# Minibinder variants against a DUF960 protein from Propionispira arboris

The surface covered by this 92-residue minibinder takes in a strand near the target's N terminus, the exposed side of a helix, and a neighbouring patch bearing aromatic side chains. The target is a DUF960 domain-containing protein from Propionispira arboris, and the sequence shown may be one domain of it. All structures and binding outcomes here are computational estimates, and none has been measured.

Target sequence: MFTNKRYITCGISSAIPEELQLALWSMIDNFRASTDIEVDYLQIFSLSNQKGKQKIIHRQEEPVYYNEIVVAFIWNPVENAKIFVVDDGEHSTMMLAEEY

Starting binder: QDLIELDYEPSFMFTDDLDDDGDDDEYLLFRPKKDGKYRAKLSGDRVSIEFDVDIEDDGDSFEKQYKIFKKYIDKHKDELKKIVKEIKKRNQ

Predicted complex (target, then binder):
Amino acid sequence: MFTNKRYITCGISSAIPEELQLALWSMIDNFRASTDIEVDYLQIFSLSNQKGKQKIIHRQEEPVYYNEIVVAFIWNPVENAKIFVVDDGEHSTMMLAEEY
Amino acid sequence: QDLIELDYEPSFMFTDDLDDDGDDDEYLLFRPKKDGKYRAKLSGDRVSIEFDVDIEDDGDSFEKQYKIFKKYIDKHKDELKKIVKEIKKRNQ
Repeated sequence: MFTNKRYITCGISSAIPEELQLALWSMIDNFRASTDIEVDYLQIFSLSNQKGKQKIIHRQEEPVYYNEIVVAFIWNPVENAKIFVVDDGEHSTMMLAEEY
Repeated sequence: QDLIELDYEPSFMFTDDLDDDGDDDEYLLFRPKKDGKYRAKLSGDRVSIEFDVDIEDDGDSFEKQYKIFKKYIDKHKDELKKIVKEIKKRNQ
């Protein structure tokens, strides 16, 4: 899972700063490398503002996985965004949840 | 849907091992360079420092690469903590 060519949608490109995009991909890569939990085709991210810092919740539904970090990027946090990263067997694509 | 292909190798981000205080989430991000070396970005509190790292074993599997970067952080933890403190001081 998530070993294929990686893409983003125009929605991601417009709404999500590049370093935040890299953080999301890195959370998947850390998950793939560091756990015994099977990696599902759908990875779910929730972005919010926690006291001026970027909160990122990473989860998958089955098997259950949950991880969160709070990071002080050099830009203002992206608020109230939900992001999917989907592996369709050929490509891995990061998109806004409303693009799915 | 219009898609934008990304031109990068997988990267690893490590958080919160660099600060004992829990509130400040600094991170260290490793990205491969075309010359076979790595670029590290250490960020905290709206300030970041980038530097090249010379990591000898570029493991041939994703799990090996993760362990190599984790080992690097563990080996240099005290130095990285000092850098984090300097970043916080400069950002006052």

Every swap is in the binder. Each variant is built from, and compared with, the best design so far, called the reference.

Variant 1. E5K makes no appreciable difference to predicted binding, and the starting design remains the reference. Binder E5, in the N-terminal loop, lies against target K5 and Y7 and forms a salt bridge with that lysine. The swap would put two positive charges side by side, but the variant cannot be placed reliably on the target, so the fate of these contacts is unknown.

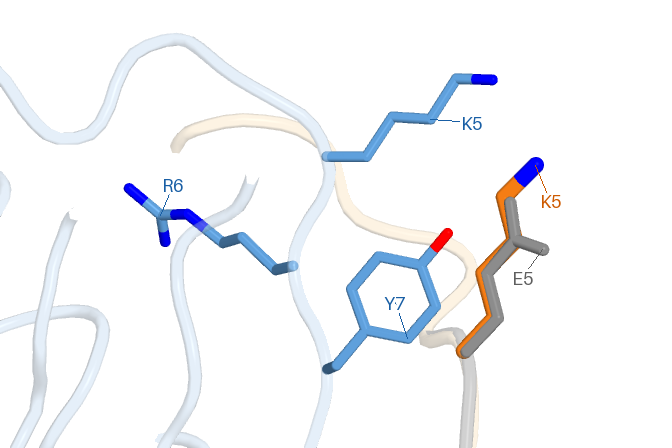
E5K beside target K5, R6 and Y7, with the old side chain in gray, the new one in orange and target residues in blue. In every panel, a dashed line is a polar contact in that particular model; only those that persist from model to model count as bonds in the text.

Variant 2. D2E gives a better predicted binder and becomes the reference. The loop aspartate only grazes target I8, T9 and C10, and the glutamate, one methylene longer with the same charge, grazes T9 and C10. Elsewhere, binder R46 comes to rest against target W75. The local contacts offer no clear reason for the gain.

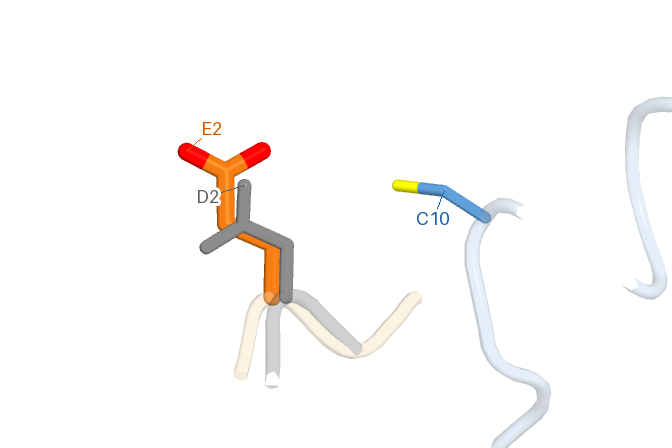
D2E with target C10.

Variant 3. E2Y is inferior by the score, so E2 stays. The tyrosine packs against target C10, which the glutamate only brushes. Binder E63 also gains contact with target A33, while binder R46 leaves target W75. More contact at position 2 evidently does not ensure a better prediction.

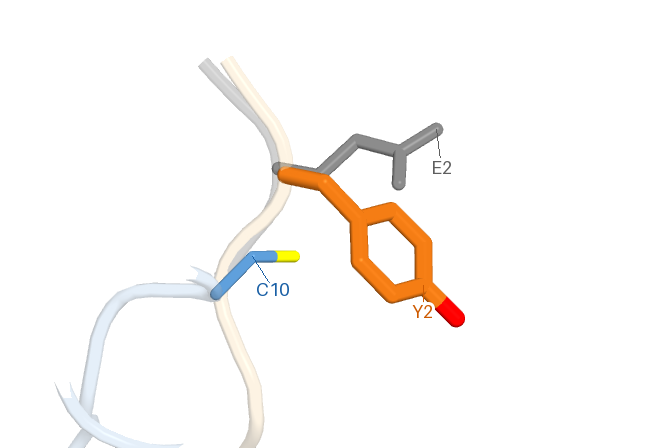
E2Y with target C10.

Variant 4. With F12S, the design is a far poorer predicted binder. F12 sits in the binder's first strand and has no consistent target contact in this reference, and the serine variant has no dependable pose. Lost contacts therefore do not explain the drop. The ring may support the binder's own structure next to the interface, which a small polar side chain could not do.

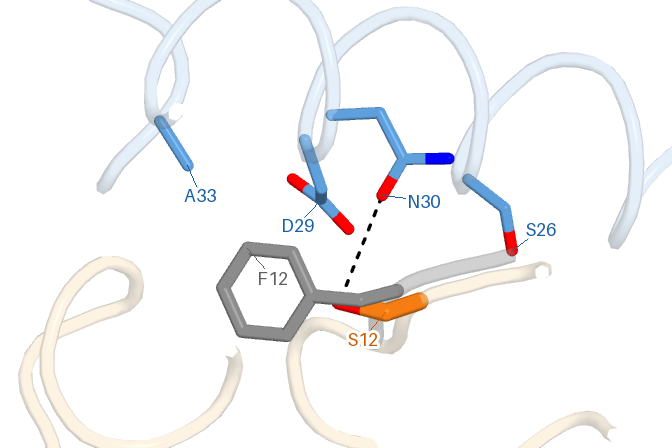
F12S near target S26, D29, N30 and A33.

Variant 5. F12K is far inferior by the score, and F12 is kept. Again the placement of the binder is uncertain. Lysine restores some of the bulk that serine lacks, but it is flexible and charged. Together, the two single swaps suggest that this position needs a rigid, hydrophobic side chain.

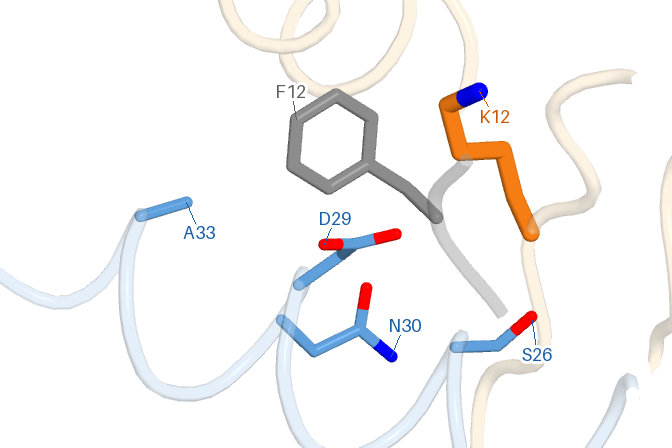
F12K near target S26, D29, N30 and A33.

Variant 6. S11N/F12Y/E63D yields a poorer predicted binder and is dropped. Binder S11, in the loop before the first strand, hydrogen-bonds to target S26, whereas asparagine merely skims target L22. Y12, like the phenylalanine, finds no lasting contact. In the binder's helix, D63 trades a faint touch on target A33 for a salt bridge with target R32. The lost hydrogen bond is a plausible cost, though the three swaps cannot be separated.

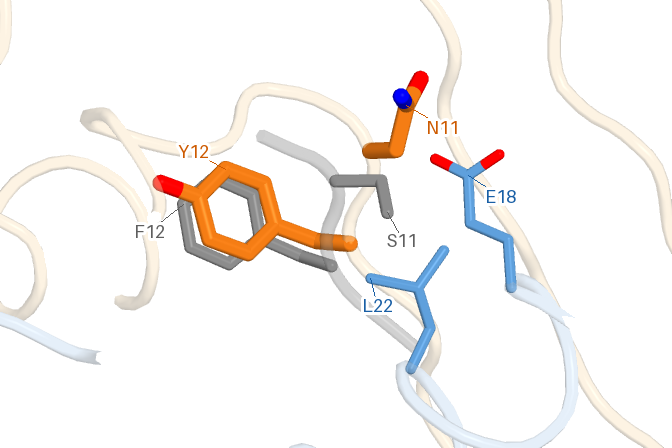
S11N and F12Y with target E18 and L22, the old binder overlaid on the new pose.

Variant 7. For I4W/L6F/D25Y, the result is far inferior by the score. In the reference, binder I4 and L6 pair through their backbones with target I8 and R6, much like an added strand. I4 also packs against target I8, and L6 against target R6, Y7, I8 and W25, while binder loop residue D25 rests on target A72. The variant has no reliable pose. Three new aromatic rings may crowd these sites, but no one swap can be blamed.

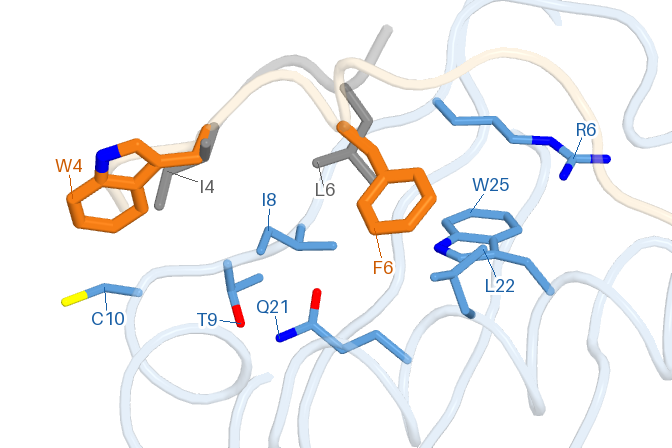
I4W and L6F with target R6, I8, L22, W25 and nearby residues.

Variant 8. E5Q/P10H/R46M is a poorer predicted binder, leaving the reference unchanged. All three positions lie in binder loops. Neutral glutamine cannot keep the salt bridge from E5 to target K5, histidine replaces a proline that grazes target D29, and methionine replaces the arginine lying on target W75. With the new pose in doubt, the cause of the decline stays open.

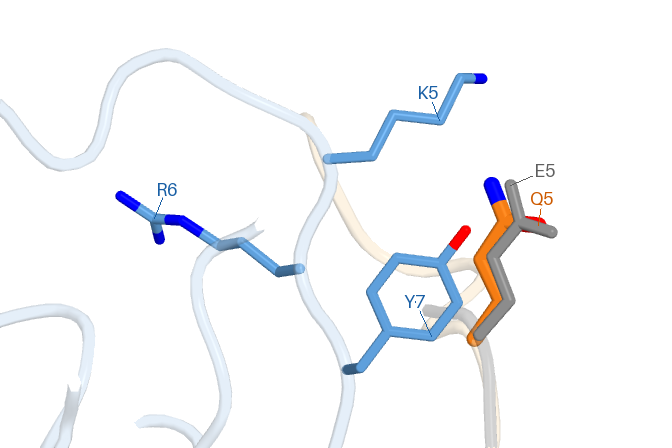
E5Q with target K5, R6 and Y7.

Variant 9. P10H/L29F/E63K is a far better predicted binder, and all three swaps enter the reference. In the binder's second strand, L29 reaches only target L22, while phenylalanine spans target L22, A23, S26 and F73, apparently filling a largely hydrophobic patch. Binder E63 hardly meets target A33, but lysine packs against it, hydrogen-bonds to the backbone of target T35 and forms a salt bridge with target D36. Binder H10 only brushes target R6 and D29.

Elsewhere, binder E9 gains a backbone hydrogen bond to target R6 and binder Y27 meets target V71, while binder L6 and R46 lose target Y7 and W75, respectively. F29 and K63 look the likeliest contributors, although neither is tested alone.

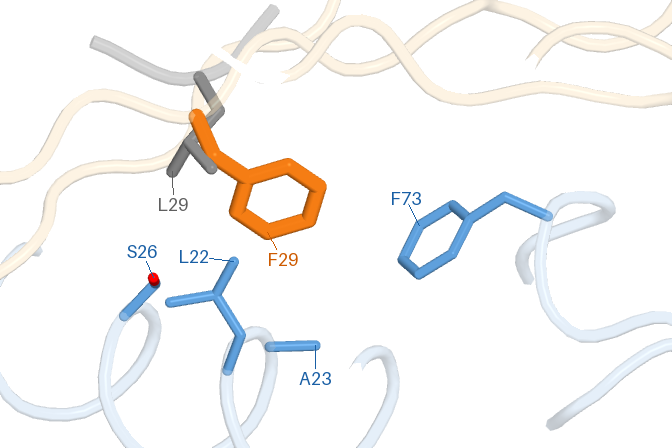
L29F with target L22, A23, S26 and F73.

Variant 10. S48R proves far inferior by the score. The small serine in the binder's fourth strand lies against target W75. Arginine gives up that contact and rests against target E19 instead, without forming a salt bridge. In this pose, the longer side chain seems to gain little in return for leaving the tryptophan.

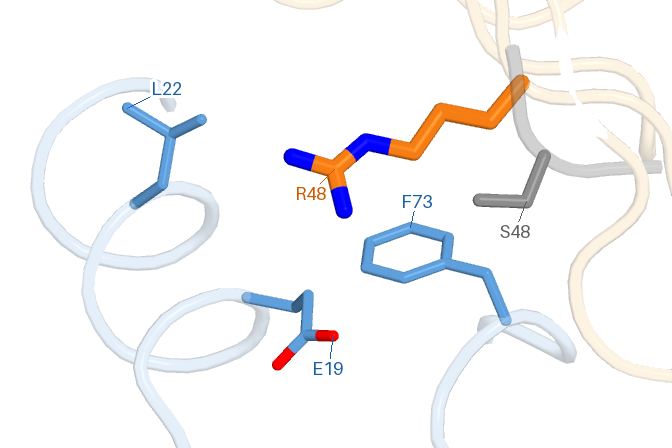
S48R with target E19, L22 and F73, the old binder overlaid on the new pose.

Variant 11. E9N/S48R/D78K is level with the reference by the score and is not adopted. This time binder R48 keeps target W75, forms a salt bridge with target E19 and hydrogen-bonds to the backbone of target F73. Binder N9 preserves the backbone hydrogen bond to target R6, and helix position 78 stays clear of the target. Arginine thus appears tolerable at position 48 in some settings, though the contacts do not show how the companion swaps help.

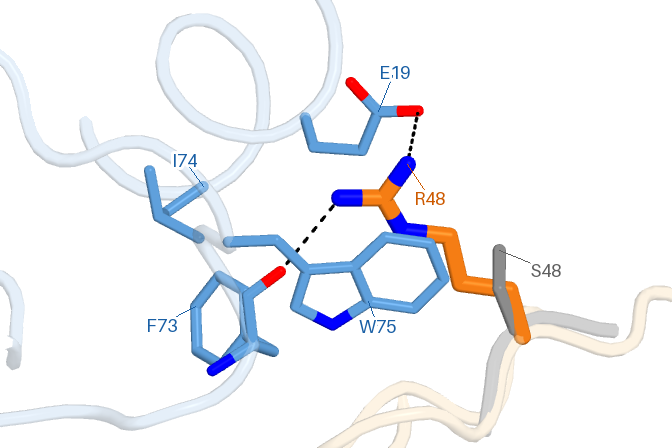
S48R with target E19, F73, I74 and W75.

Variant 12. I4L leaves predicted binding about where it is, so I4 stays. Leucine keeps both the backbone pairing and the packing with target I8, as suits an aliphatic side chain of equal size. Farther away, binder K41 and S43 gain contacts with target E19, and binder S48 loses target W75.

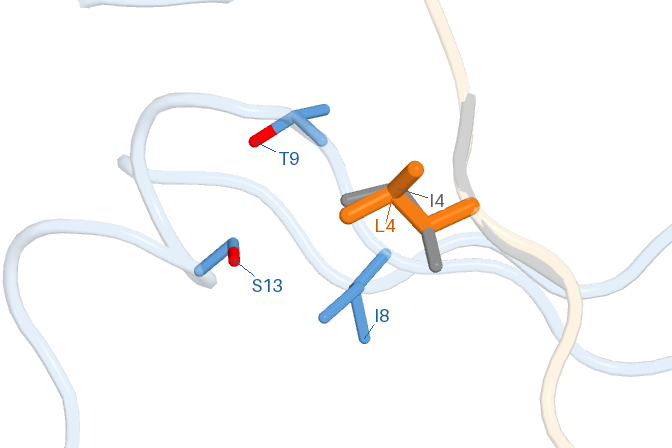
I4L with target I8, T9 and S13.

Variant 13. L3V/F12L/S48R makes a far poorer predicted binder. Binder V3 retains leucine's contacts with target Y7 and T9. In the current reference, binder F12 lies across target D29 and A33, and leucine reaches only D29. Binder R48 leaves target W75 for E19 and F73. New salt bridges appear elsewhere, but binder M13 loses target M27 and binder D24 loses target K53 and A72. Positions 12 and 48 are both suspects, given their single swaps.

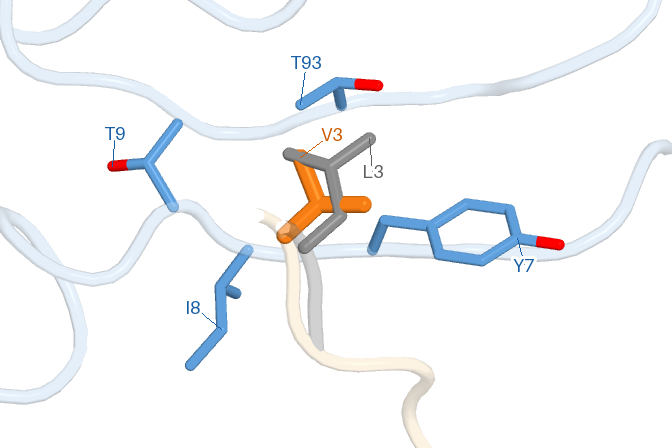
L3V with target Y7, I8, T9 and T93.

Variant 14. D24E/F29Y/S48K comes out inferior by the score. Binder D24, in a loop, forms a salt bridge with target K53 and touches target A72, and the longer glutamate holds neither. Binder Y29 keeps target L22, S26 and F73 but loses A23. Binder K48 makes the same contacts as the arginine in variant 11, while binder G44 loses its backbone hydrogen bond to target W75. The losses may outweigh the new salt bridge to target E19, but their shares are unknown.

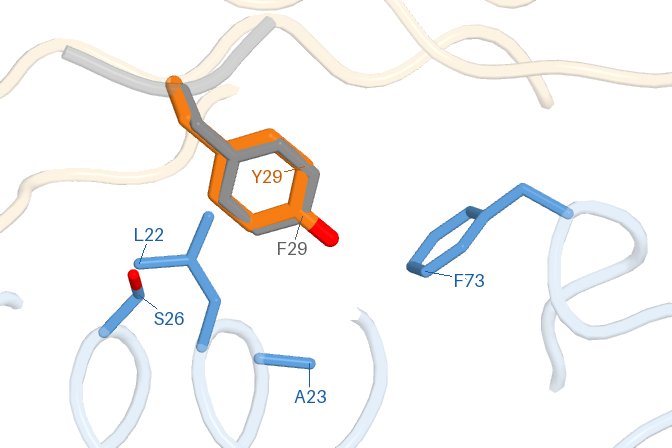
F29Y with target L22, A23, S26 and F73.

Variant 15. L3E is neither superior nor inferior by the score, and L3 is retained. The glutamate still lies against target Y7 but no longer reaches target T9. That a charge can replace leucine here suggests a partly exposed position with loose requirements.

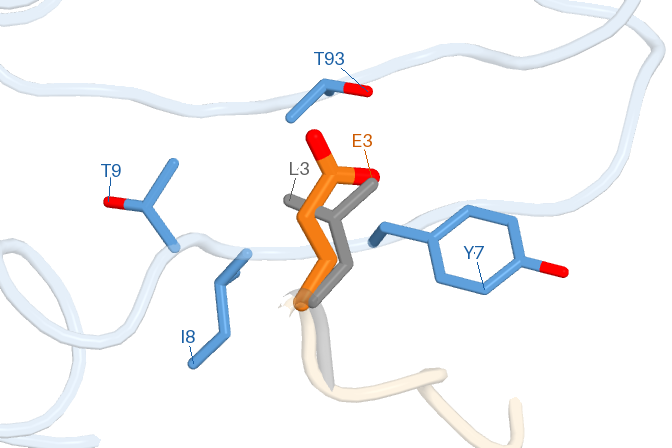
L3E with target Y7, I8, T9 and T93.

Variant 16. With Q1S/L6Y/F12R, the outcome is a far poorer predicted binder. Binder S1 drops the glutamine's faint contacts with target T9 and E99, and binder Y6 keeps all of leucine's partners. Binder R12 exchanges packing on target D29 and A33 for a salt bridge with D29. Nearby, binder Y8 loses target W25, and binder E9 and S11 lose their hydrogen bonds to target R6 and S26. The result fits a need for phenylalanine at position 12, although Y6 may also disturb the loop.

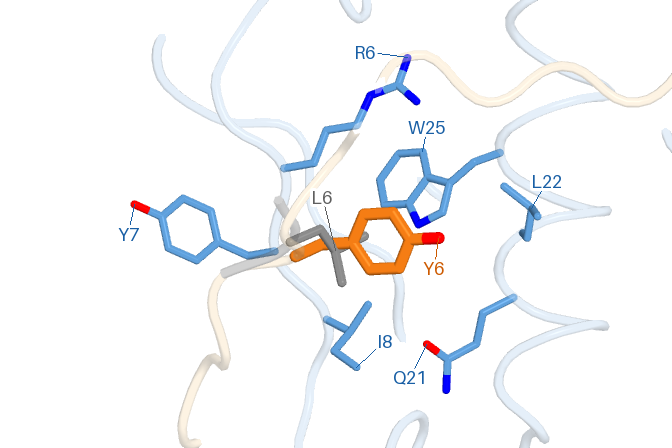
L6Y with target R6, I8, W25 and nearby residues.

Variant 17. E9Q is an equivalent predicted binder and is not carried forward. Binder position 9 hydrogen-bonds to target R6 through its backbone, which probably explains why glutamate, glutamine and asparagine all keep the bond. Added hydrogen bonds from binder Q1 to target E99 and binder D45 to target W75 bring no evident benefit.

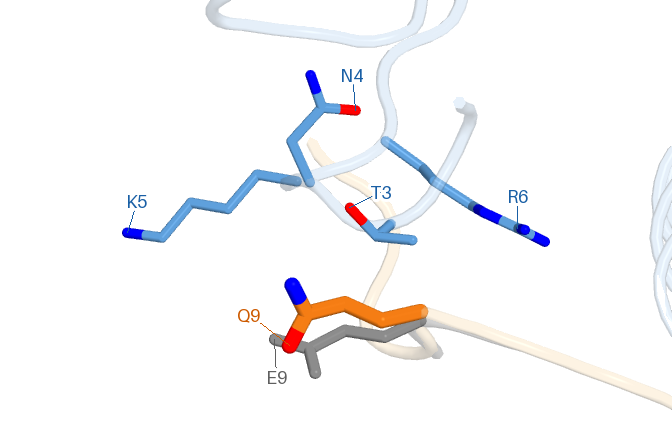
E9Q with target T3, N4, K5 and R6.

Variant 18. I4L/E5K/Y66A roughly matches the reference by the score and does not replace it. Binder L4 again keeps its hold on target I8. Binder E5 touches only target Y7 in this reference, and the lysine keeps that contact while approaching the like charge of target K5. In the binder's helix, Y66 covers target N30, A33 and S34, whereas alanine just grazes A33. The ring seems dispensable here, unless the other swaps mask its loss.

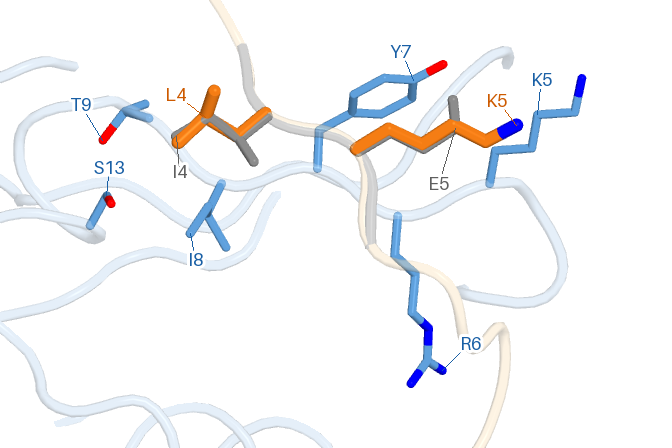
I4L and E5K with target K5, Y7, I8 and nearby residues.

Variant 19. F29L/F62Q/K63E is far inferior by the score. Binder L29 falls back to target L22 alone, and binder E63 gives up the hydrogen bond to target T35 and the salt bridge with target D36. Binder F62, in the helix, lies over target D29, R32 and A33, while glutamine keeps only R32. The drop is consistent with F29 and K63 driving the gain in variant 9, but the swap at position 62 prevents a clean test.

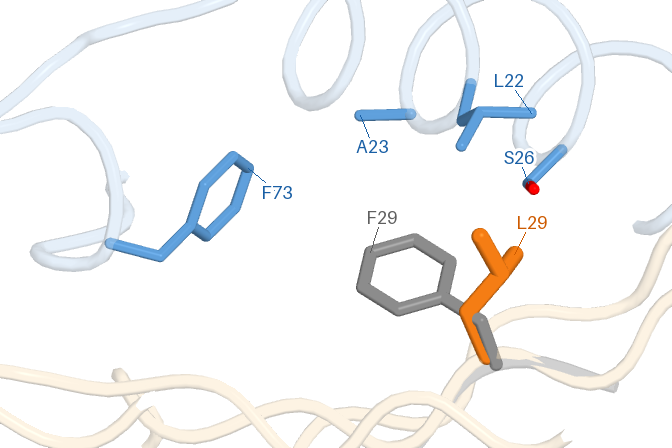
F29L with target L22, A23, S26 and F73.

The best design overall is variant 9, which carries D2E/P10H/L29F/E63K. It is a far better predicted binder than the start, and its interface is modelled with confidence.

Final binder: QELIELDYEHSFMFTDDLDDDGDDDEYLFFRPKKDGKYRAKLSGDRVSIEFDVDIEDDGDSFKKQYKIFKKYIDKHKDELKKIVKEIKKRNQ

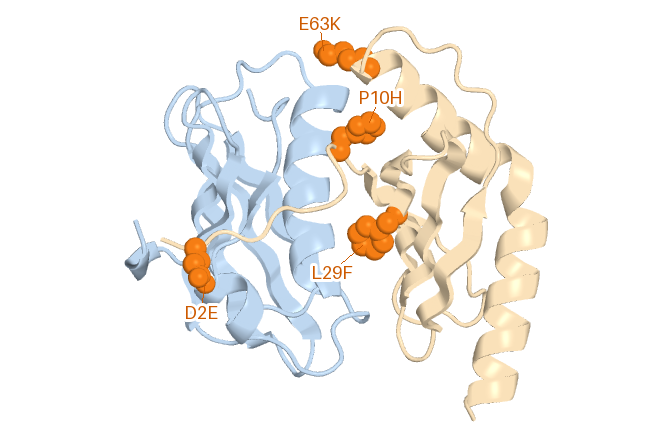
The final complex, with the target in pale blue, the binder in pale orange and side chains that differ from the start as orange spheres.

Along the target's N-terminal strand, the predictions favor backbone pairing from binder positions 4 and 6, with aliphatic side chains against target I8 and W25. Isoleucine and leucine both serve at position 4. Binder positions 3, 5 and 9 tolerate changes of charge, and position 2 does best with glutamate among the residues tried.

On the target helix, they favor binder F12 over target D29 and A33, F29 in the patch formed by target L22, A23, S26 and F73, and F62 beside target R32. Binder S11 supplies a hydrogen bond to target S26, and M13 packs alongside. Around the rim, the favored design pairs binder K63 with target D36, D24 with target K53 and K41 with target E19, and keeps a small serine at position 48 against target W75.

The clearest thing to avoid is replacing binder F12, since every variant that does so is a poorer predicted binder. Aromatic rings at binder positions 4 and 6 also look risky, though they are tested only in combinations. Long basic side chains at position 48 at best break even, so a new salt bridge is not in itself a reason to keep a swap.